The target was bleomycin resistance protein: MRLQGTAIPTLPSRSLPQTLAFYQRLGFGGELRGGDTYAVVQRDGVEFHFFFHPELRPGESSAGFYLRVEDVDGVYQDFAVARLPQQGIPRMDALEDKPWGMREFAVVDPDGNLLRIGQRSPGAAR

The starting design was a 78-residue minibinder: MTEAQRIVSSAAKRVVREAASADTDDVERLRSLLRRARFLLSAAREVLPSTNRSADRLEVFFDLRELIAYLEEELARN

Structure prediction before any mutation:
Amino acid sequence: MRLQGTAIPTLPSRSLPQTLAFYQRLGFGGELRGGDTYAVVQRDGVEFHFFFHPELRPGESSAGFYLRVEDVDGVYQDFAVARLPQQGIPRMDALEDKPWGMREFAVVDPDGNLLRIGQRSPGAAR
Amino acid sequence: MTEAQRIVSSAAKRVVREAASADTDDVERLRSLLRRARFLLSAAREVLPSTNRSADRLEVFFDLRELIAYLEEELARN
Repeated sequence: MRLQGTAIPTLPSRSLPQTLAFYQRLGFGGELRGGDTYAVVQRDGVEFHFFFHPELRPGESSAGFYLRVEDVDGVYQDFAVARLPQQGIPRMDALEDKPWGMREFAVVDPDGNLLRIGQRSPGAAR
Repeated sequence: MTEAQRIVSSAAKRVVREAASADTDDVERLRSLLRRARFLLSAAREVLPSTNRSADRLEVFFDLRELIAYLEEELARN
């Protein structure tokens, strides 16, 4: 028996409509649920959720997740169309090779949630 | 983010970037990078204390710890 399944992150949001609008800029579809206390976003089999947390302070949240993709350069170019700032909250960091064998970039959404998106480098043993 | 936090975050990104381009046979450069990474981790603990629960802290601490582990492993091979 192998553990098989999909993990779905759940993250805080100060405003679910604003969160949905942000991720729509990155090509995600989404909808509100639970009497507008919960939101679901999805794109191409990637799915994650948000719960309403109106008292959240974005600079004090470290919620997030790592998304491993098969083509990080393609994802980076696609997300770059949104023209997010390179500093602050929200932002999109530059795509870089890391010495530990990942090629990755980060997105920080308006609520300070950290999304790291990466691909194992072709020459990395690890 | 305060000025001190910005300085440490920028320095962490720079040392990671420098390590990514370093020749793994250049033992003295790897040792220098390791000393800098360890110093920056210590500085980060002062300006981004555990009560700061931000994405900035998460990035800085994750990257510096991964870098230190990488450099220690590379130096052990040489």

The site spanned several target strands and their neighboring loops. Binder helix 1 lay against target K98, P99 and W100, and the binder loop leading into helix 3 followed target G59 to S62. Helix 3 itself crossed target L114 and reached W100, forming salt bridges with target R91, K98 and R116. All structures and effects described here were predicted by computation, and none was checked by experiment.

Each variant was built on the best design so far, called the reference, and compared with it. Target residues are always labeled as such below; all others belong to the binder.

## Variant 1: D56W and E66W

In the starting design, D56 formed a salt bridge with target R91 and E66 rested against target W100. Turning both into tryptophan was strongly disfavored by the calculation, and no reliable binding arrangement emerged. Losing the charge pair or adding so much bulk could have been responsible.

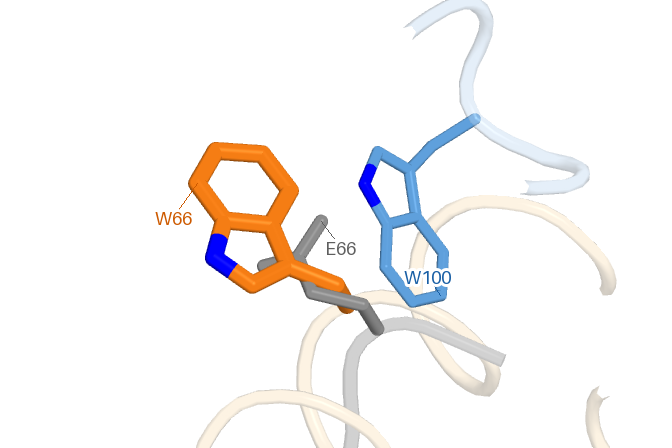
E66W is shown beside target W100, with the old side chain in gray, the new one in orange and target residues in blue. In every panel, a dashed line is a polar contact in that particular model; the text goes by what most predictions agree on, which may be fewer bonds.

## Variant 2: D63N

D63 paired with target K98 and R116 and touched target W100, but also sat near the like charge of target E104. Its neutral counterpart was predicted to be harmless, and the reference stayed. N63 kept the tryptophan contact and hydrogen-bonded to target R116, while K13 lost its salt bridge to target D93. Reduced repulsion may have offset the lost charge pairs.

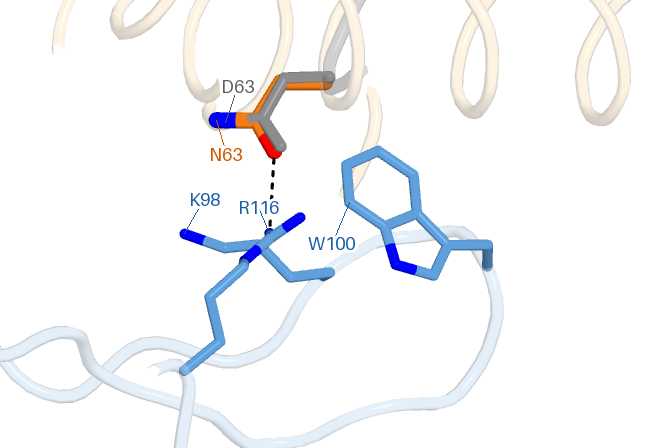
D63N is shown with target K98, W100 and R116.

## Variant 3: A55L and D56V

At the start of helix 3, A55 touched target V108 and made a backbone hydrogen bond to target S61, next to the salt bridge from D56. With leucine and valine here, the design was predicted to bind worse. It could not be placed with confidence, so crowding at 55 and the missing acid at 56 remained only possible explanations.

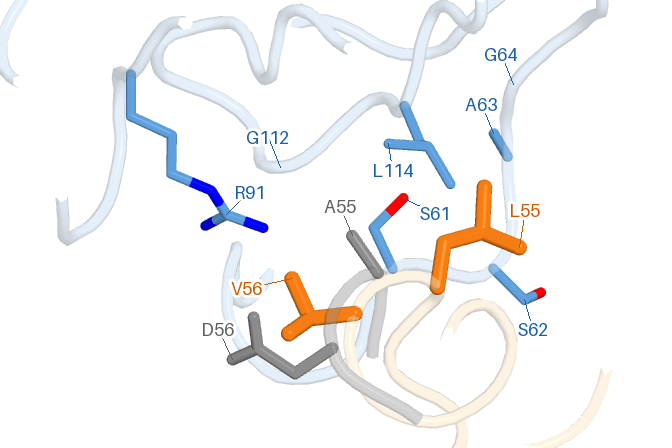
A55L and D56V are shown with target S61, S62, R91 and L114.

## Variant 4: A20Q and E59D

A20 in helix 1 only grazed target D97 and P99. E59 in helix 3 touched target L114 and paired with target R91, close to the acidic target D93. The predicted effect of replacing both was neutral, and neither substitution was kept. Q20 reached across target D97, K98 and P99, D59 switched its salt bridge to target R116, and K13 lost its own. Position 59 still held one acid near another, which may have limited any gain.

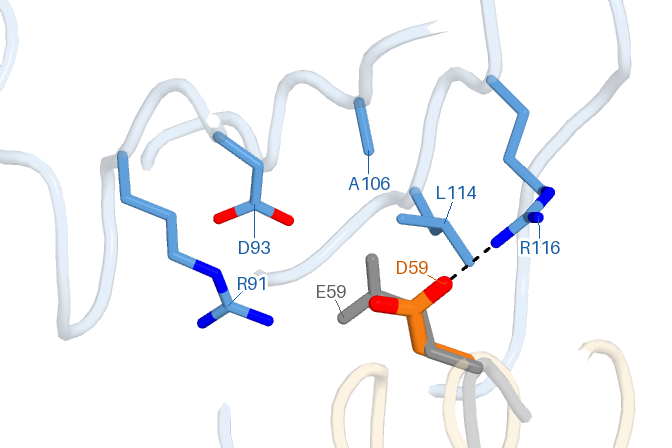
E59D is shown among target R91, D93, L114 and R116.

## Variant 5: R53K, S54E and A55N

This stretch held the target largely through its backbone: R53 hydrogen-bonded to target S61 and S62, and A55 to target S61, while S54 touched target G59. The triple substitution was predicted to be harmful. No dependable complex was obtained, leaving the cause open, although altered side chains might have disturbed the backbone pairing.

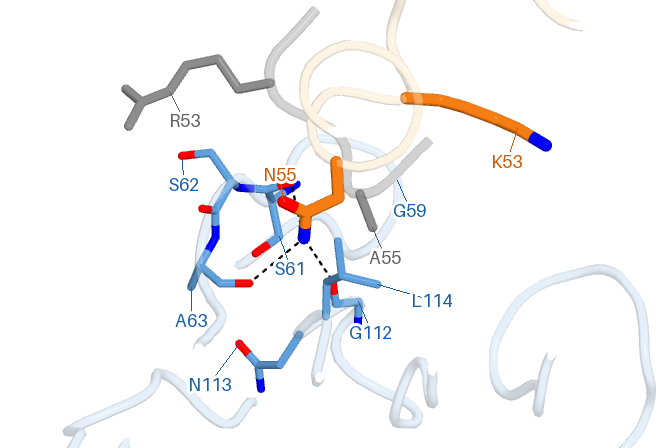
A55N and R53K are shown near target G59, S61, S62 and L114.

## Variant 6: R53P and F62Y

R53 supplied backbone hydrogen bonds in the loop, and F62 in helix 3 lay against target W100 and R116. The calculation favored this pair, which became the reference. P53 rested on target S62, Y62 kept the contact with target R116, and Y70 gained one with target W100. The salt bridges from K13 to target D93 and D63 to target K98 disappeared, as did the contact of S54 with target G59. Proline may have steadied the loop, but neither substitution was tried alone.

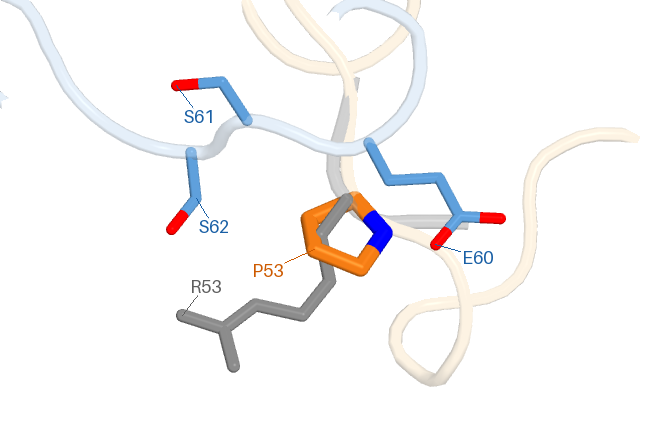
R53P is shown alongside target E60, S61 and S62.

## Variant 7: N52D

The loop residue N52 had no consistent contact with the target. Making it acidic had a negative predicted effect. D52 sat near target E60, and E59 lost contact with target L114. Repulsion between the two loop acids was the likely cause, since charge can act without close packing.

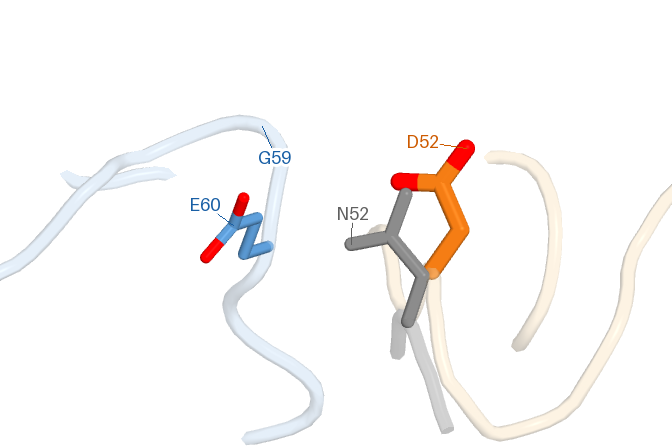
N52D is shown near target G59 and E60.

## Variant 8: E59I

E59 still paired with target R91 while lying against target L114 and near target D93. With isoleucine there, the design was predicted to bind far better and became the reference. I59 kept the leucine contact, and D63 regained its salt bridge to target K98. A branched hydrocarbon probably suited the nonpolar patch while removing repulsion from target D93, which together outweighed the lost charge pair.

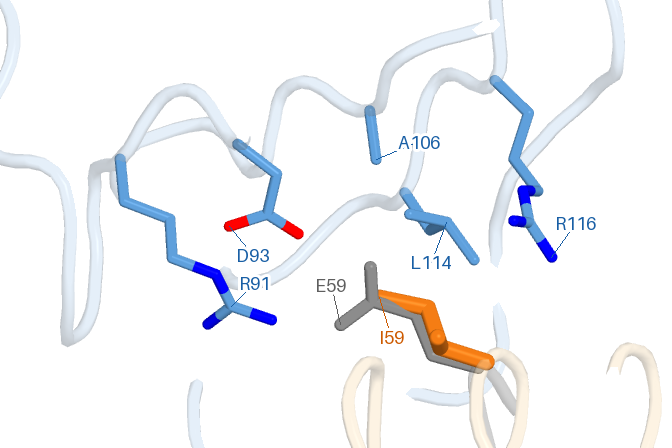
E59I is shown among target R91, D93, A106, L114 and R116.

## Variant 9: A20M and I59G

In this reference, A20 touched target P99 and I59 covered target L114. Replacing them was predicted to be very harmful. M20 spread over target D97 to P99, the G59 backbone hydrogen-bonded to target R116, and the binder loop gained hydrogen bonds, while V16 and R17 lost some packing. The added contacts presumably could not compensate for glycine, which removes the hydrophobic side chain and tends to destabilize helices.

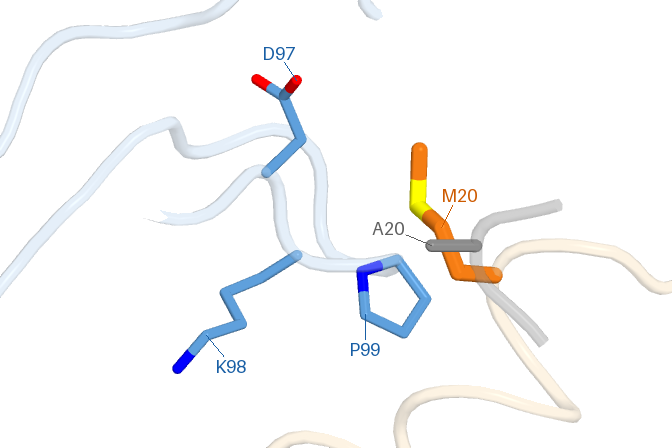
A20M is shown beside target D97, K98 and P99.

## Variant 10: E66K

E66 leaned against target W100. Reversing its charge made no appreciable difference to the prediction, so glutamate stayed. K66 touched the same ring, although L67 lost its contact there. The interaction probably depended on the aliphatic stem that glutamate and lysine share.

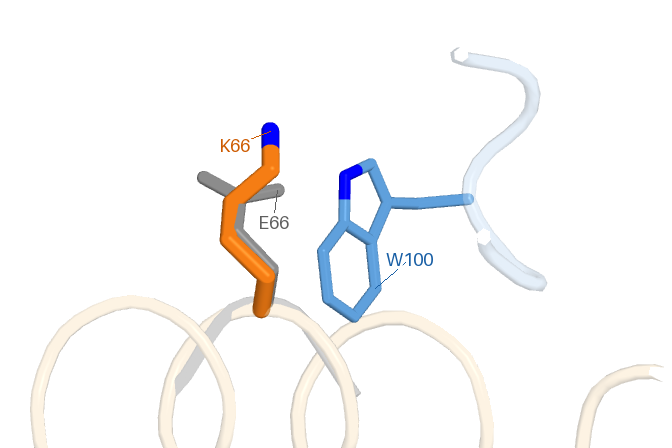
E66K is shown next to target W100.

## Variant 11: L58S

L58 in helix 3 contacted target S62 and L114. Shrinking it to serine was predicted to be harmless, and the reference was unchanged. S58 only brushed those residues and target R116, while V16 lost contact with target K98. The leucine apparently contributed little.

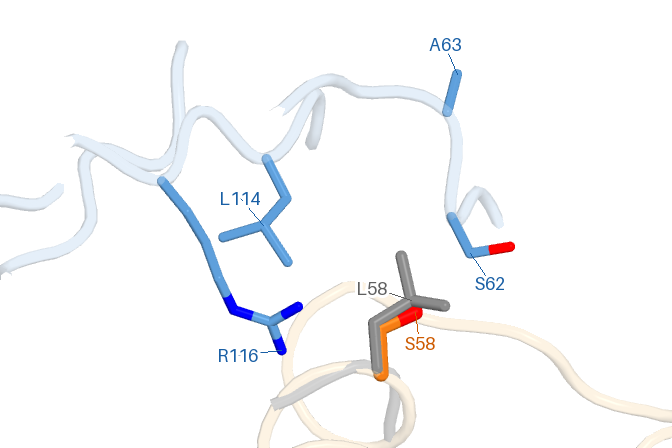
L58S is shown with target S62, A63, L114 and R116.

## Variant 12: L58W

The same leucine, lying against target S62 and L114, was next enlarged to tryptophan. The calculation was indifferent, and L58 stayed. W58 kept both contacts and added target G64, while Y70 lost target W100. Tolerance of both small and large residues suggested a peripheral position with room to spare.

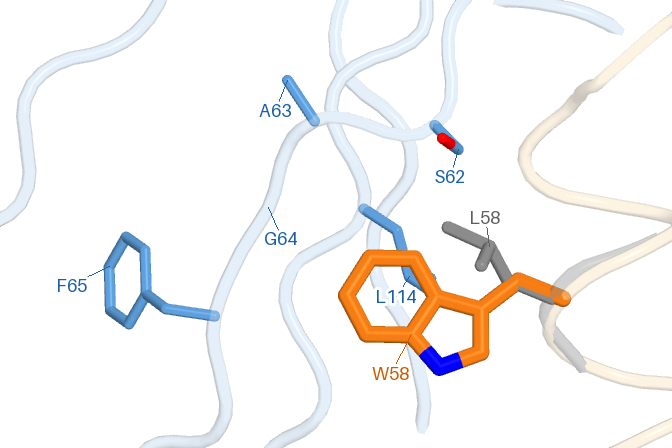
L58W is shown with target S62, G64 and L114.

## Variant 13: D56T

D56, the partner of target R91, was now changed alone. The predicted effect was negative. T56 hardly reached the arginine, Y70 lost target W100, and N52 gained a contact with target E60. This pointed to a useful salt bridge, consistent with both earlier variants that removed D56.

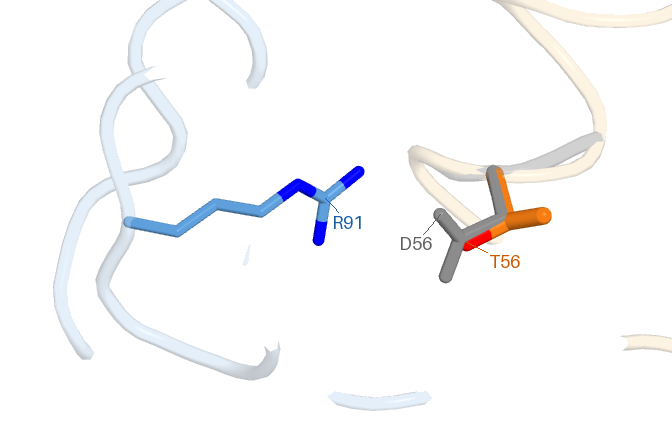
D56T is shown opposite target R91.

## Variant 14: I59N, D63W and Y70L

These substitutions ran along helix 3, where I59 touched target L114, D63 paired with target K98 and R116, and Y70 met target P99, W100 and R126. The variant was predicted to bind far worse and gave no trustworthy docked structure. Losing hydrophobic and ionic contacts together was a plausible cause, but their shares could not be separated.

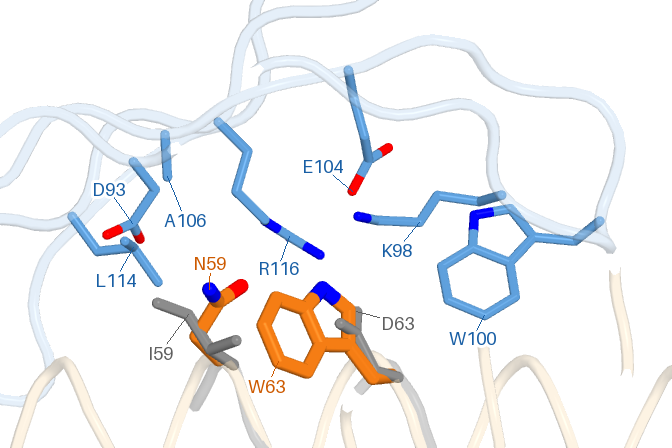
D63W and I59N are shown among target D93, K98, W100, E104, L114 and R116.

## Variant 15: A20G, I59N and Y62F

A20 rested on target P99 and I59 on target L114, while Y62 only skimmed target W100 and R116. The calculation strongly disfavored the combination. G20 nearly lost the proline, F62 lay against target R116, and N59 hydrogen-bonded to that arginine while still touching target L114. A polar amide probably suited the leucine patch poorly, though glycine in helix 1 may also have contributed.

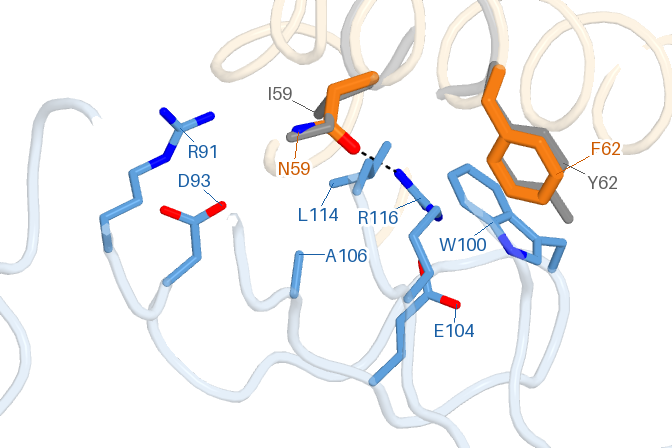
I59N and Y62F are shown with target R91, D93, W100, L114 and R116.

## Variant 16: V16M, A20I and P53N

V16 contacted target K98, P99 and W100, A20 touched target P99, and P53 sat on target S62. Together these substitutions were predicted to be harmful. I20 reached target D97 to P99, but M16 lost target K98 and R17 lost its salt bridge to target E96. N53 and S54 made backbone hydrogen bonds to target G59. Either a displaced helix 1 or a looser loop could have explained the result.

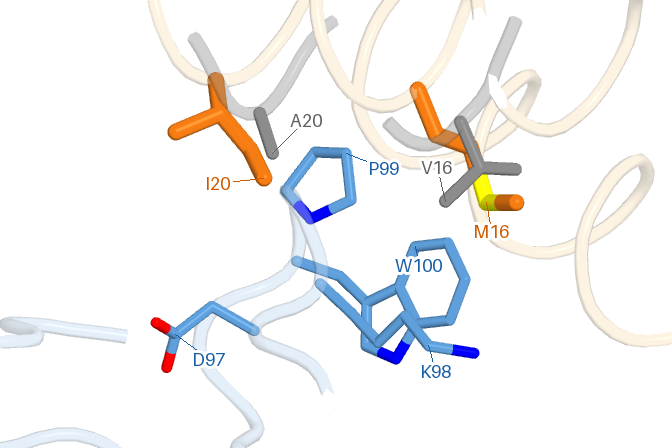
V16M and A20I are shown against target D97, K98, P99 and W100.

## Variant 17: Y62Q and E73V

Y62 made only light contact with target W100 and R116, and E73 paired with target R126. The predicted effect was neutral, and the substitutions were not carried forward. Q62 hydrogen-bonded to target R116, V73 had no lasting contact, and V16 lost target K98. The salt bridge to the target's last residue seemed dispensable, unless the new hydrogen bond masked its loss.

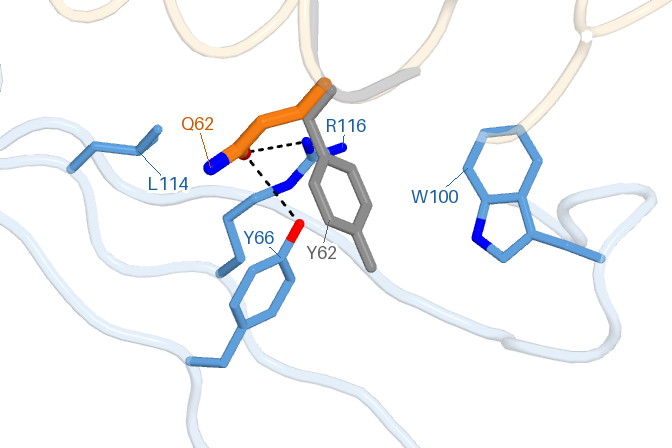
Y62Q is shown with target Y66, W100, L114 and R116.

## Variant 18: A20L, T24V and L58S

A20 touched target P99, the loop residue T24 had no regular partner on the target, and L58 met target S62 and L114. This combination was predicted to be helpful and became the reference. L20 covered target D97, K98 and P99, V24 made no persistent contact, and S58 made only faint ones. Y62 gained target W100, while V16 and R17 lost some packing.

Because L58S alone had been neutral, L20 was a plausible source of the gain. It was never isolated, however, and glutamine, methionine and isoleucine had reached the same residues in combinations that brought no improvement.

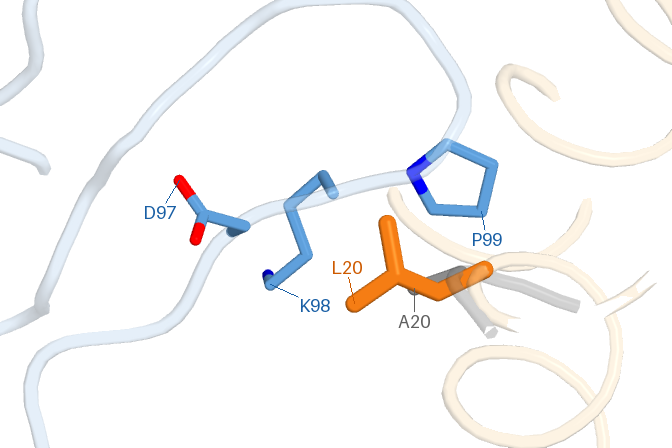
A20L is shown beside target D97, K98 and P99.

## What the predictions favored

The best design overall came from variant 18: MTEAQRIVSSAAKRVVREALSADVDDVERLRSLLRRARFLLSAAREVLPSTNPSADRSIVFYDLRELIAYLEEELARN

It carried A20L, T24V, R53P, L58S, E59I and F62Y, and was predicted to bind far better than the start, with a confidently modeled interface.

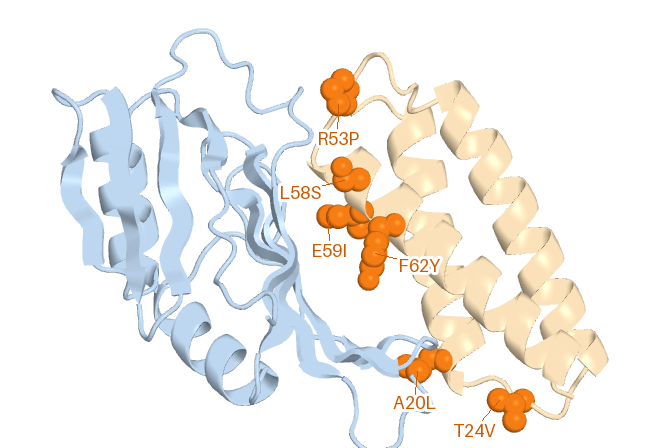
The final complex is shown with the target in pale blue, the binder in pale orange and side chains that differ from the start as orange spheres.

The clearest preference was for a hydrophobic side chain, here isoleucine, at position 59 against target L114. The predictions also favored an acid at 56 facing target R91. D63 paired with target K98 and R116, although asparagine was tolerated in the starting design.

Around target P99 and W100, the favored design gathered nonpolar and aromatic surface from V16, A19, L20, Y62, L67 and Y70, with R17 pairing with target E96 nearby. At the other end, P53 and the small A55 held target S61 by backbone hydrogen bonds. Support for leucine at 20, proline at 53 and alanine at 55 came only from combined substitutions. Positions 58 and 66 were permissive, and 62 and 73 tolerated a joint change.

The predictions argued against removing the acid at 56 or placing one at 52 near target E60. Every variant with glycine or asparagine at 59 was also strongly disfavored, though each carried other substitutions. At that position, a nonpolar match appeared to be worth more than an extra hydrogen bond or salt bridge.